# Antibody contacts with a PilZ domain

The target is a bacterial PilZ domain-containing protein.

Target sequence: MQRRIFQRIQVDFKVRYFCGDNAYNGTVTDLSENGMFIDTTIDFPFDSNFKLVLPLNDEVINVSAIIKRVVKSKGIYNGIGVELVNLPENYLQFVNKLRLT

Starting antibody Fv, numbered sequentially along each chain: VH: EVQLLESGGGLVQPGGSLRLSCAASGFSDDFDEESWVRQAPGKGLEWVSAIFVFDDVAYYADSVKGRFTISRDNSKNTLYLQMNSLRAEDTAVYYCAKNTFGRTNFDFWGQGTLVTVSS VL: DIQMTQSPSSLSASVGDRVTITCRASQSIRNHLNWYQQKPGKAPKLLIYAASKLQSGVPSRFSGSGSGTDFTLTISSLQPEDFATYYCQQDLFTPYTFGQGTKVEIK

Co-folded model of the target and the binder:
Amino acid sequence: MQRRIFQRIQVDFKVRYFCGDNAYNGTVTDLSENGMFIDTTIDFPFDSNFKLVLPLNDEVINVSAIIKRVVKSKGIYNGIGVELVNLPENYLQFVNKLRLT
Amino acid sequence: EVQLLESGGGLVQPGGSLRLSCAASGFSDDFDEESWVRQAPGKGLEWVSAIFVFDDVAYYADSVKGRFTISRDNSKNTLYLQMNSLRAEDTAVYYCAKNTFGRTNFDFWGQGTLVTVSS
Amino acid sequence: DIQMTQSPSSLSASVGDRVTITCRASQSIRNHLNWYQQKPGKAPKLLIYAASKLQSGVPSRFSGSGSGTDFTLTISSLQPEDFATYYCQQDLFTPYTFGQGTKVEIK
């Protein structure tokens, strides 16, 4: 059971993420304190571990995440929902700033 | 303006080694992905390897895994490619290609350095 | 790995012609597609990124379109400086594969 007390914020942020032997490029389309949705056409295994790098303004935010959901529409993968782990303070501050605007 | 300059190319026998360098100069953005891309004479472009400024892990094309090592000297803002066990098919112009923070394409290229592997 | 296939391998055209080059990915790459121009003895130059976005300093006669697996580079009115080889490249994930190139020659 996920902690569903955080509402998602609609965003359009570029993200680089790393899984296995590959580096991937994508877009974060919504996020919260503990989760993100990443727009991708790649079929990742459930519970895959990712390292995410978000280049935001003057700093880079590094977060670890685990895939919890794969979204598919009309036979095409639309993206993945990830649960964030080890939430760095700069990420939480960034999310808080988004909520205040 | 950012300028990328490769060096270290030359003629080497099969089984030999070379180390390529790529130095950035001029007024530059921070790079976040640094790659080597090669082009055999008269052929197309082939991505060889990348290292990310914020990642501890390098990535390689299958054709060079175990033989080539990409690395970075953060203090000198210099990218390296150590090439071992060279083969004739490694003969190419080697380009340093980089992208800036938040971008997803190679918008900075050096002029290339020629590596010739010939017996 | 994602294979990128360009068509045609070469073409001949006159100054002023409309030129169309296509690129097909072996799987969906959404809009993660770049176009490069390369002249003999020179490094590649980025023209189009994210399938359709024009790189700074590139003339507006260049345009890109497509999404998913099928992509097109269009030169609306070919100029003398446009005779070159053009490459598509996917940047969705490593290895970032290139198409084999399309040589545009003077007719």
């Amino acid at each position: 059971m996920q902690r569903r007390i955080f509402q998602r914020i609609q965003v359009d942020f570029k993200v680089r993420y790393f899984c296995g032997d590959n580096a991937y490029n994508g877009t974060v389309t919504d996020l919260s304190e503990n989760g993100m949705f990443i727009d991708t056409t790649i079929d990742f295994p459930f519970d895959s571990n990712f390292k995410l790098v978000l280049p935001l303004n003057d700093e880079v935010i590094n977060v670890s995440a685990i895939i919890k959901r794969v979204v598919k529409s009309k036979g095409i993968y639309n993206g993945i929902g990830v649960e964030l782990v080890n939430l760095p303070e700069n990420y939480l501050q960034f999310v808080n700033k988004l909520r205040l605007t | 303006e950012v300028q990328l300059l490769e060096s270290g190319g030359g003629l080497v026998q099969p089984g030999g080694s070379l180390r390529l360098s790529c130095a950035a100069s001029g007024f530059s953005d921070d790079f976040d992905e640094e790659s080597w891309v090669r082009q055999a004479p008269g052929k197309g472009l082939e991505w060889v390897s990348a290292i990310f400024v914020f990642d501890d892990v390098a990535y390689y094309a299958d054709s060079v895994k175990g033989r080539f090592t990409i690395s970075r000297d953060n203090s000198k803002n210099t990218l390296y490619l150590q090439m071992n066990s060279l083969r004739a098919e490694d003969t190419a112009v080697y380009y340093c290609a980089k992208n800036t923070f938040g971008r997803t394409n190679f918008d900075f290229w050096g002029q290339g350095t020629l590596v010739t592997v010939s017996s | 790995d994602i294979q990128m296939t360009q068509s045609p391998s070469s073409l001949s055209a006159s100054v002023g012609d409309r030129v169309t080059i296509t690129c097909r990915a072996s799987q969906s790459i959404r809009n993660h597609l770049n176009w490069y121009q390369q002249k003999p003895g020179k490094a590649p130059k980025l023209l189009i990124y994210a399938a359709s976005k024009l790189q700074s300093g590139v003339p507006s006669r260049f345009s890109g379109s497509g999404s998913g697996t099928d992509f097109t580079l269009t030169i609306s009115s070919l100029q003398p400086e446009d005779f070159a080889t053009y490459y598509c490249q996917q940047d969705l994930f490593t290895p970032y594969t290139f198409g084999q190139g399309t040589k545009v020659e003077i007719k």

All structures and binding effects here are computed; none is measured.

## The light-chain loops and CDR-H3

Heavy Thr104 has no steady contact, while light Thr94 hydrogen-bonds to the target's Ala23 backbone. Had the binder carried heavy Thr104→Asp/light Thr94→Gln, would it hold on more firmly?

Prediction: No, far less firmly. No reliable pose emerges; glutamine may fit poorly against that strand, though either substitution could be responsible.

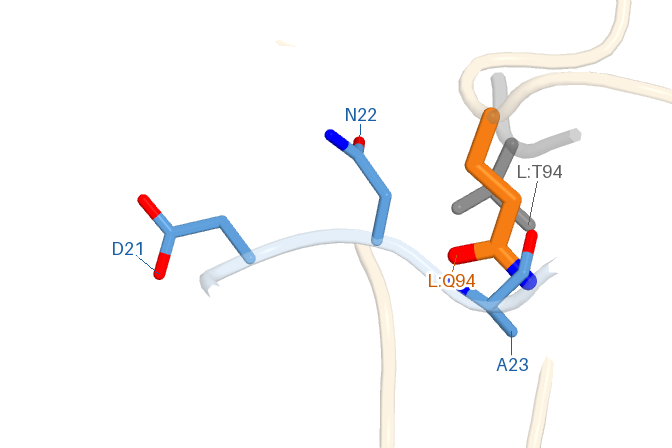
Light Thr94→Gln overlaid on the earlier pose near target Asp21, Asn22 and Ala23, with the old side chain gray, the new orange and the target blue. These views use one predicted model apiece and draw its polar contacts as dashes; a bond that most other predictions lack is treated as absent in the text.

Imagine a mutant differing only by heavy Phe101→Ile/light Phe93→Trp. Phe101 rests on target Pro55 and Val60, Phe93 on target Tyr24 and Ile42. How would affinity compare?

Prediction: Lower. Trp93 keeps both partners, but Ile101 loses Val60, suggesting that this hydrophobic patch suits a larger side chain.

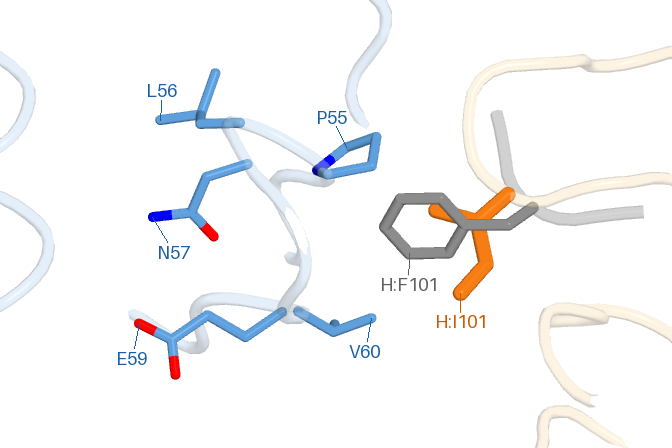
Heavy Phe101→Ile near target Pro55 and Val60.

Heavy Phe52 lies against target Arg16, Phe18 and Ala23. Light Arg30 pairs with target Asp39 and touches Thr41 and the Tyr77 backbone. Is heavy Phe52→Leu/light Arg30→Tyr expected to increase affinity?

Prediction: No, a large decrease is expected. The pose becomes uncertain, plausibly because an aromatic ring and a salt bridge go together.

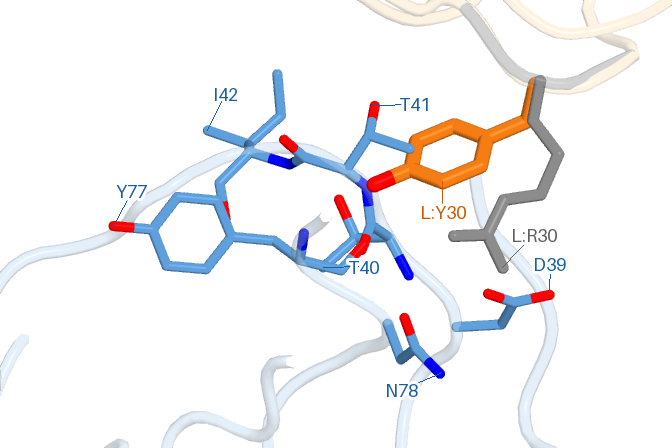
Light Arg30→Tyr overlaid on the earlier pose near target Asp39, Thr41 and Tyr77.

Heavy Asn99 grazes target Arg16, and heavy Phe101 covers target Pro55 and Val60. Does heavy Asn99→Gln/Phe101→Asn bind more poorly, as a colleague thinks?

Prediction: Yes, more poorly. Gln99 still only grazes Arg16, and Asn101 makes no lasting contact, probably being too small and polar.

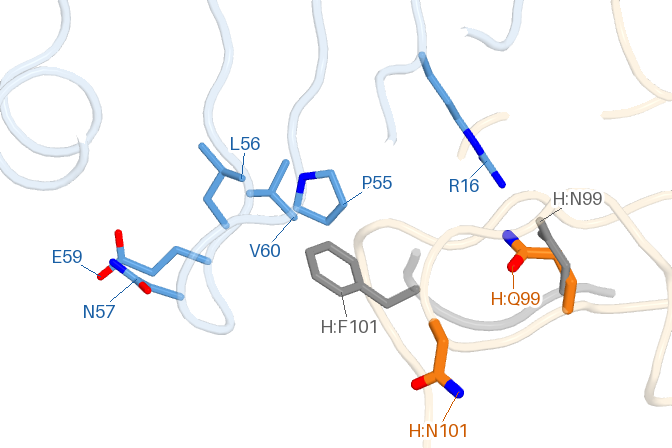
Heavy Asn99→Gln/Phe101→Asn near target Arg16, Pro55 and Val60.

Light Arg30 bridges to target Asp39, and light His32 rests on target Asn25. Would light Arg30→Tyr/His32→Val give a firmer hold?

Prediction: No, a much weaker one, without a dependable pose. Both Tyr30 mutants fare badly, which implicates the lost charge, although neither isolates it.

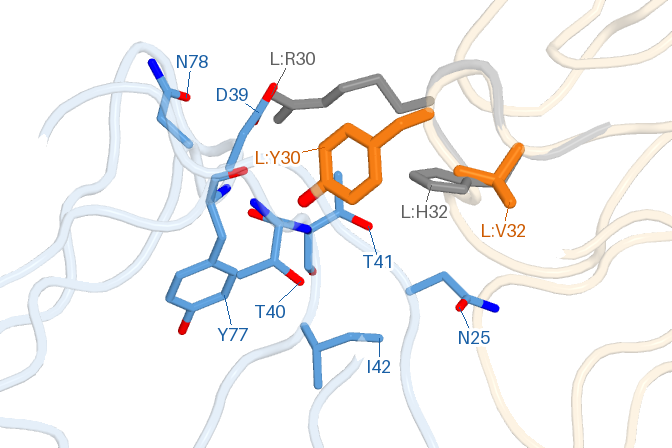
Light Arg30→Tyr/His32→Val overlaid on the earlier pose near target Asn25 and Asp39.

## Around target Arg16, Phe18 and Tyr24

Heavy Asp32 forms a salt bridge with target Arg16, and light Phe93 meets target Tyr24 and Ile42. How would heavy Asp32→Ala/light Phe93→Pro compare in affinity?

Prediction: Far lower, with no trustworthy pose. Alanine cannot pair with arginine, and proline may distort a loop that binds through its backbone.

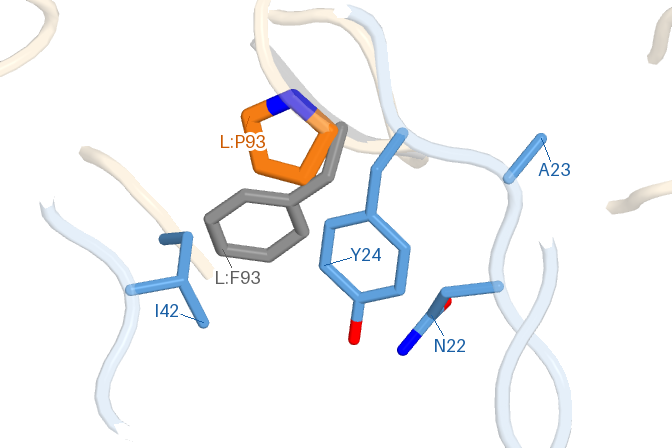
Light Phe93→Pro near target Tyr24 and Ile42.

Is heavy Asp32→Arg/Asp56→Glu expected to raise affinity? Of these aspartates, only Asp32 engages the target, at Arg16.

Prediction: No, a steep drop is expected. Neither new residue holds a contact, and the pose shifts, costing heavy Phe52 and Tyr59 some packing. Repulsion from Arg16 is a likely cause.

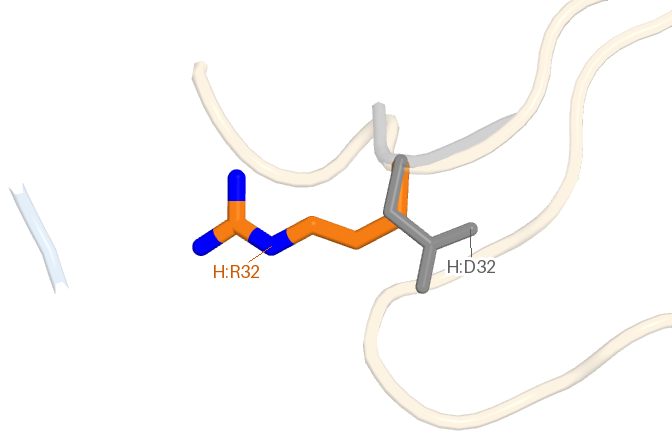
Heavy Asp32→Arg, with the old binder overlaid on the new pose and no target residue close enough to draw.

Heavy Val57 has no stable partner, while light Phe93 touches target Tyr24 and Ile42. Is it true that heavy Val57→Leu/light Phe93→Ile binds more poorly?

Prediction: No, more strongly, and it becomes the running best. Leu57 reaches target Phe18, Ile93 trades Ile42 for Asn22, and light Thr94 settles against target Ala23. Leucine's extra reach may help, but the substitutions share the credit.

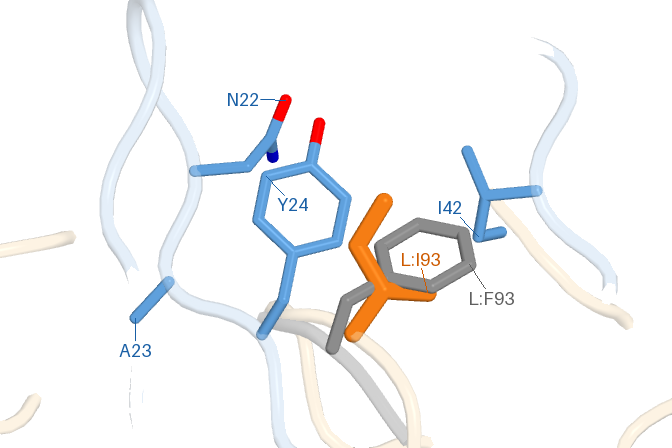
Light Phe93→Ile near target Asn22, Tyr24 and Ile42.

Heavy Phe52 covers target Arg16, Phe18 and Ala23; light Tyr96 now just brushes target Ala23 and Asn25. Would heavy Phe52→Arg/light Tyr96→Glu hold on more firmly?

Prediction: No, far less firmly. Glu96 pairs with Arg16, but heavy Asp32 loses that bridge. Arg52 retains only Phe18 and sits near target Lys51, which probably repels it.

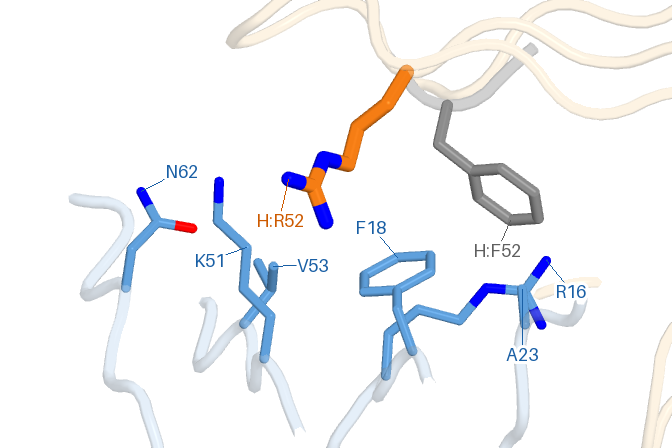
Heavy Phe52→Arg near target Arg16, Phe18 and Lys51.

Imagine heavy Asp32→Glu/Phe52→Gln, changing two residues that contact target Arg16. How would affinity compare?

Prediction: Lower. Glu32 keeps the salt bridge and adds target Pro55, but Gln52 touches only target Phe18. Position 52 seems to need its broad ring, though it never changes alone.

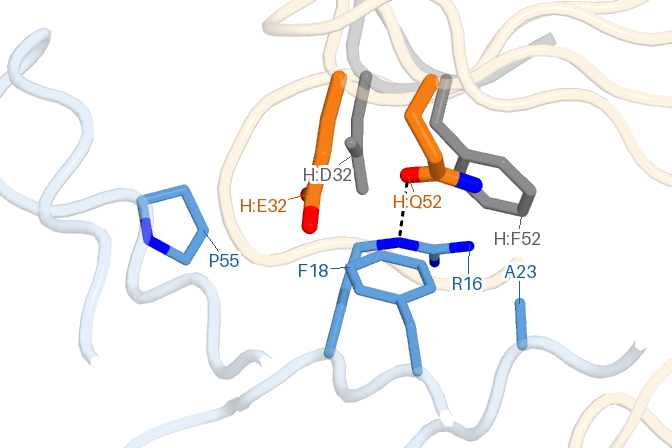
Heavy Asp32→Glu/Phe52→Gln near target Arg16, Phe18 and Pro55.

Heavy Asp55 touches target Phe18 and pairs with Lys51; heavy Tyr59 spans target Phe18 and Asp21 through Ala23. Should heavy Asp55→Gln/Tyr59→Lys increase affinity?

Prediction: No, little change is expected. Gln55 gives up the bridge but adds target Val53. Lys59 loses Phe18 and Ala23 but hydrogen-bonds to the Asp21 backbone. Gains and losses may cancel.

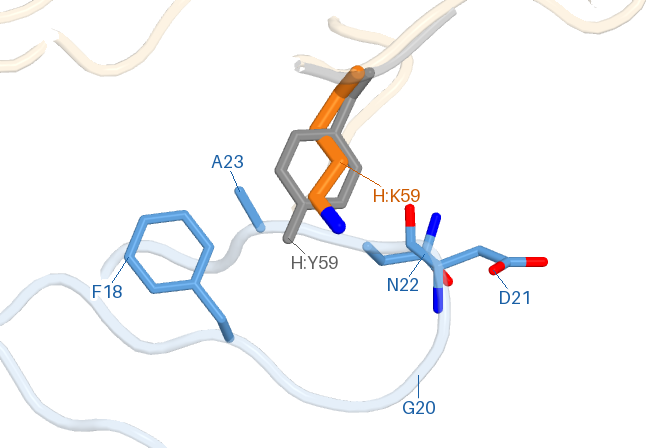
Heavy Tyr59→Lys near target Phe18, Asp21 and Asn22.

## The strands bearing target Asn25 and Val53

Heavy Asn99 scarcely reaches target Arg16, and light His32 touches only target Asn25. Does heavy Asn99→Glu/light His32→Trp weaken binding, as a colleague suspects?

Prediction: No, binding strengthens, and both substitutions join the running best. Trp32 spreads over target Lys14, Asn25 and Gly26, while Glu99 skims Lys14. A wider ring and an acid near basic residues could both contribute.

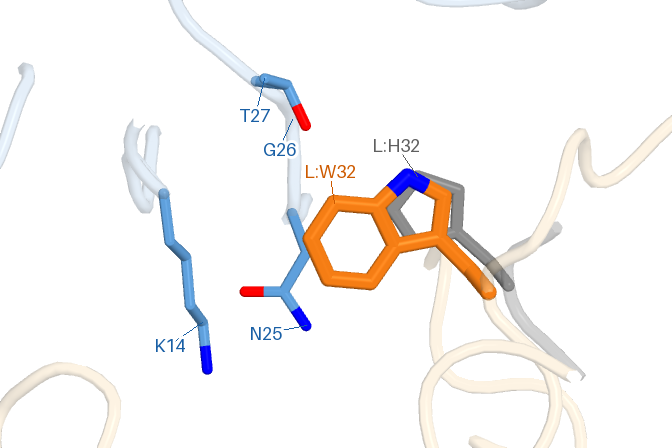
Light His32→Trp near target Lys14, Asn25 and Gly26.

Light Leu92 touches target Ile42 and bonds backbone to backbone with Asn25; light Thr94 hydrogen-bonds to target Asn22 and Ala23. Would light Leu92→Met/Thr94→Trp tighten the hold?

Prediction: No, it loosens greatly. Met92 preserves leucine's contacts, but Trp94 keeps just one backbone bond, to Ala23. As with glutamine earlier, a larger residue seems ill suited to threonine's place.

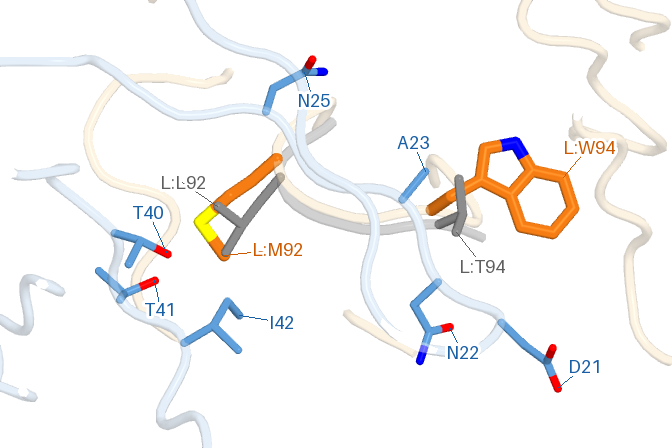
Light Leu92→Met/Thr94→Trp near target Asn22, Ala23, Asn25 and Ile42.

Heavy Phe54 leans on target Val60, and heavy Arg103 lacks a steady partner. How would heavy Phe54→Trp/Arg103→Met compare in affinity?

Prediction: Roughly unchanged, so the running best stands. Trp54 adds target Val53 and Asn62, while Met103 stays unengaged. The contacts do not explain why the extra packing brings no gain.

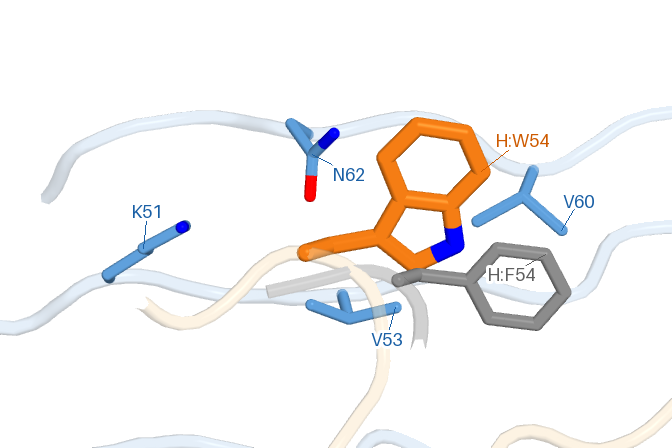
Heavy Phe54→Trp near target Val53, Val60 and Asn62.

Heavy Asp55 contacts target Phe18 and Lys51, and heavy Tyr59 covers target Phe18 and Asp21 through Ala23. Is heavy Asp55→Trp/Tyr59→Phe expected to increase affinity?

Prediction: Yes, and it becomes the running best. Phe59 keeps tyrosine's contacts. Trp55 lies against target Phe18, Lys51, Leu52, Asn62 and Val63, and hydrogen-bonds to the Leu52 backbone. Heavy Phe54 gains target Val53 and Asn62, and heavy Glu99 pairs with target Arg16. Broader packing probably outweighs the lost Lys51 bridge.

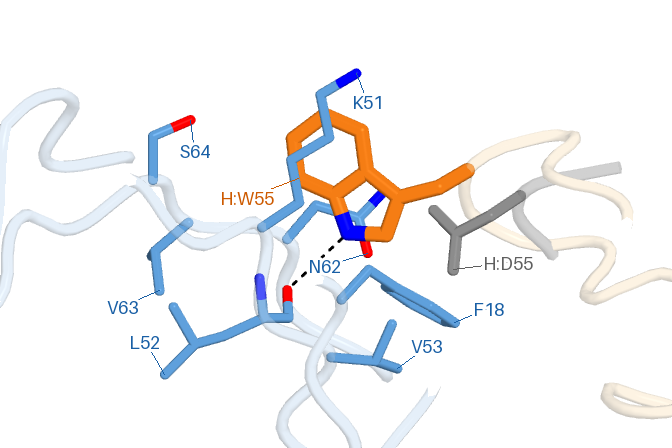
Heavy Asp55→Trp near target Phe18, Lys51, Leu52, Asn62 and Val63.

## What the target wants

The best design combines heavy Asp55→Trp/Val57→Leu/Tyr59→Phe/Asn99→Glu with light His32→Trp/Phe93→Ile and is predicted to bind far better than the start.

Final sequence: VH: EVQLLESGGGLVQPGGSLRLSCAASGFSDDFDEESWVRQAPGKGLEWVSAIFVFWDLAFYADSVKGRFTISRDNSKNTLYLQMNSLRAEDTAVYYCAKETFGRTNFDFWGQGTLVTVSS VL: DIQMTQSPSSLSASVGDRVTITCRASQSIRNWLNWYQQKPGKAPKLLIYAASKLQSGVPSRFSGSGSGTDFTLTISSLQPEDFATYYCQQDLITPYTFGQGTKVEIK

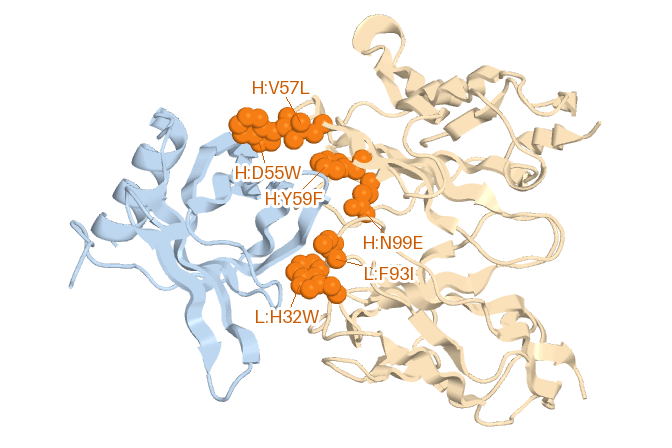
The final complex, with the target pale blue, the binder pale orange and the changed side chains as orange spheres.

The predictions favor acids at heavy 32, 33 and 99 around target Arg16, and arginine at light 30 opposite target Asp39. They favor a hydrophobic cover for target Phe18 from heavy Phe52, Trp55, Leu57 and Phe59, with heavy Phe54 and Phe101 on the patch around target Val53. Along target Asn22 to Gly26, they favor a broad ring at light 32, a hydrophobic residue at light 93, and backbone hydrogen bonds from light Asp91, Leu92 and Thr94.

Although every substitution comes paired with another, the predictions argue against positive charge at heavy 32 or 52, losing the rings at heavy 52 or 101, tyrosine at light 30, proline at light 93 and bulk at light 94.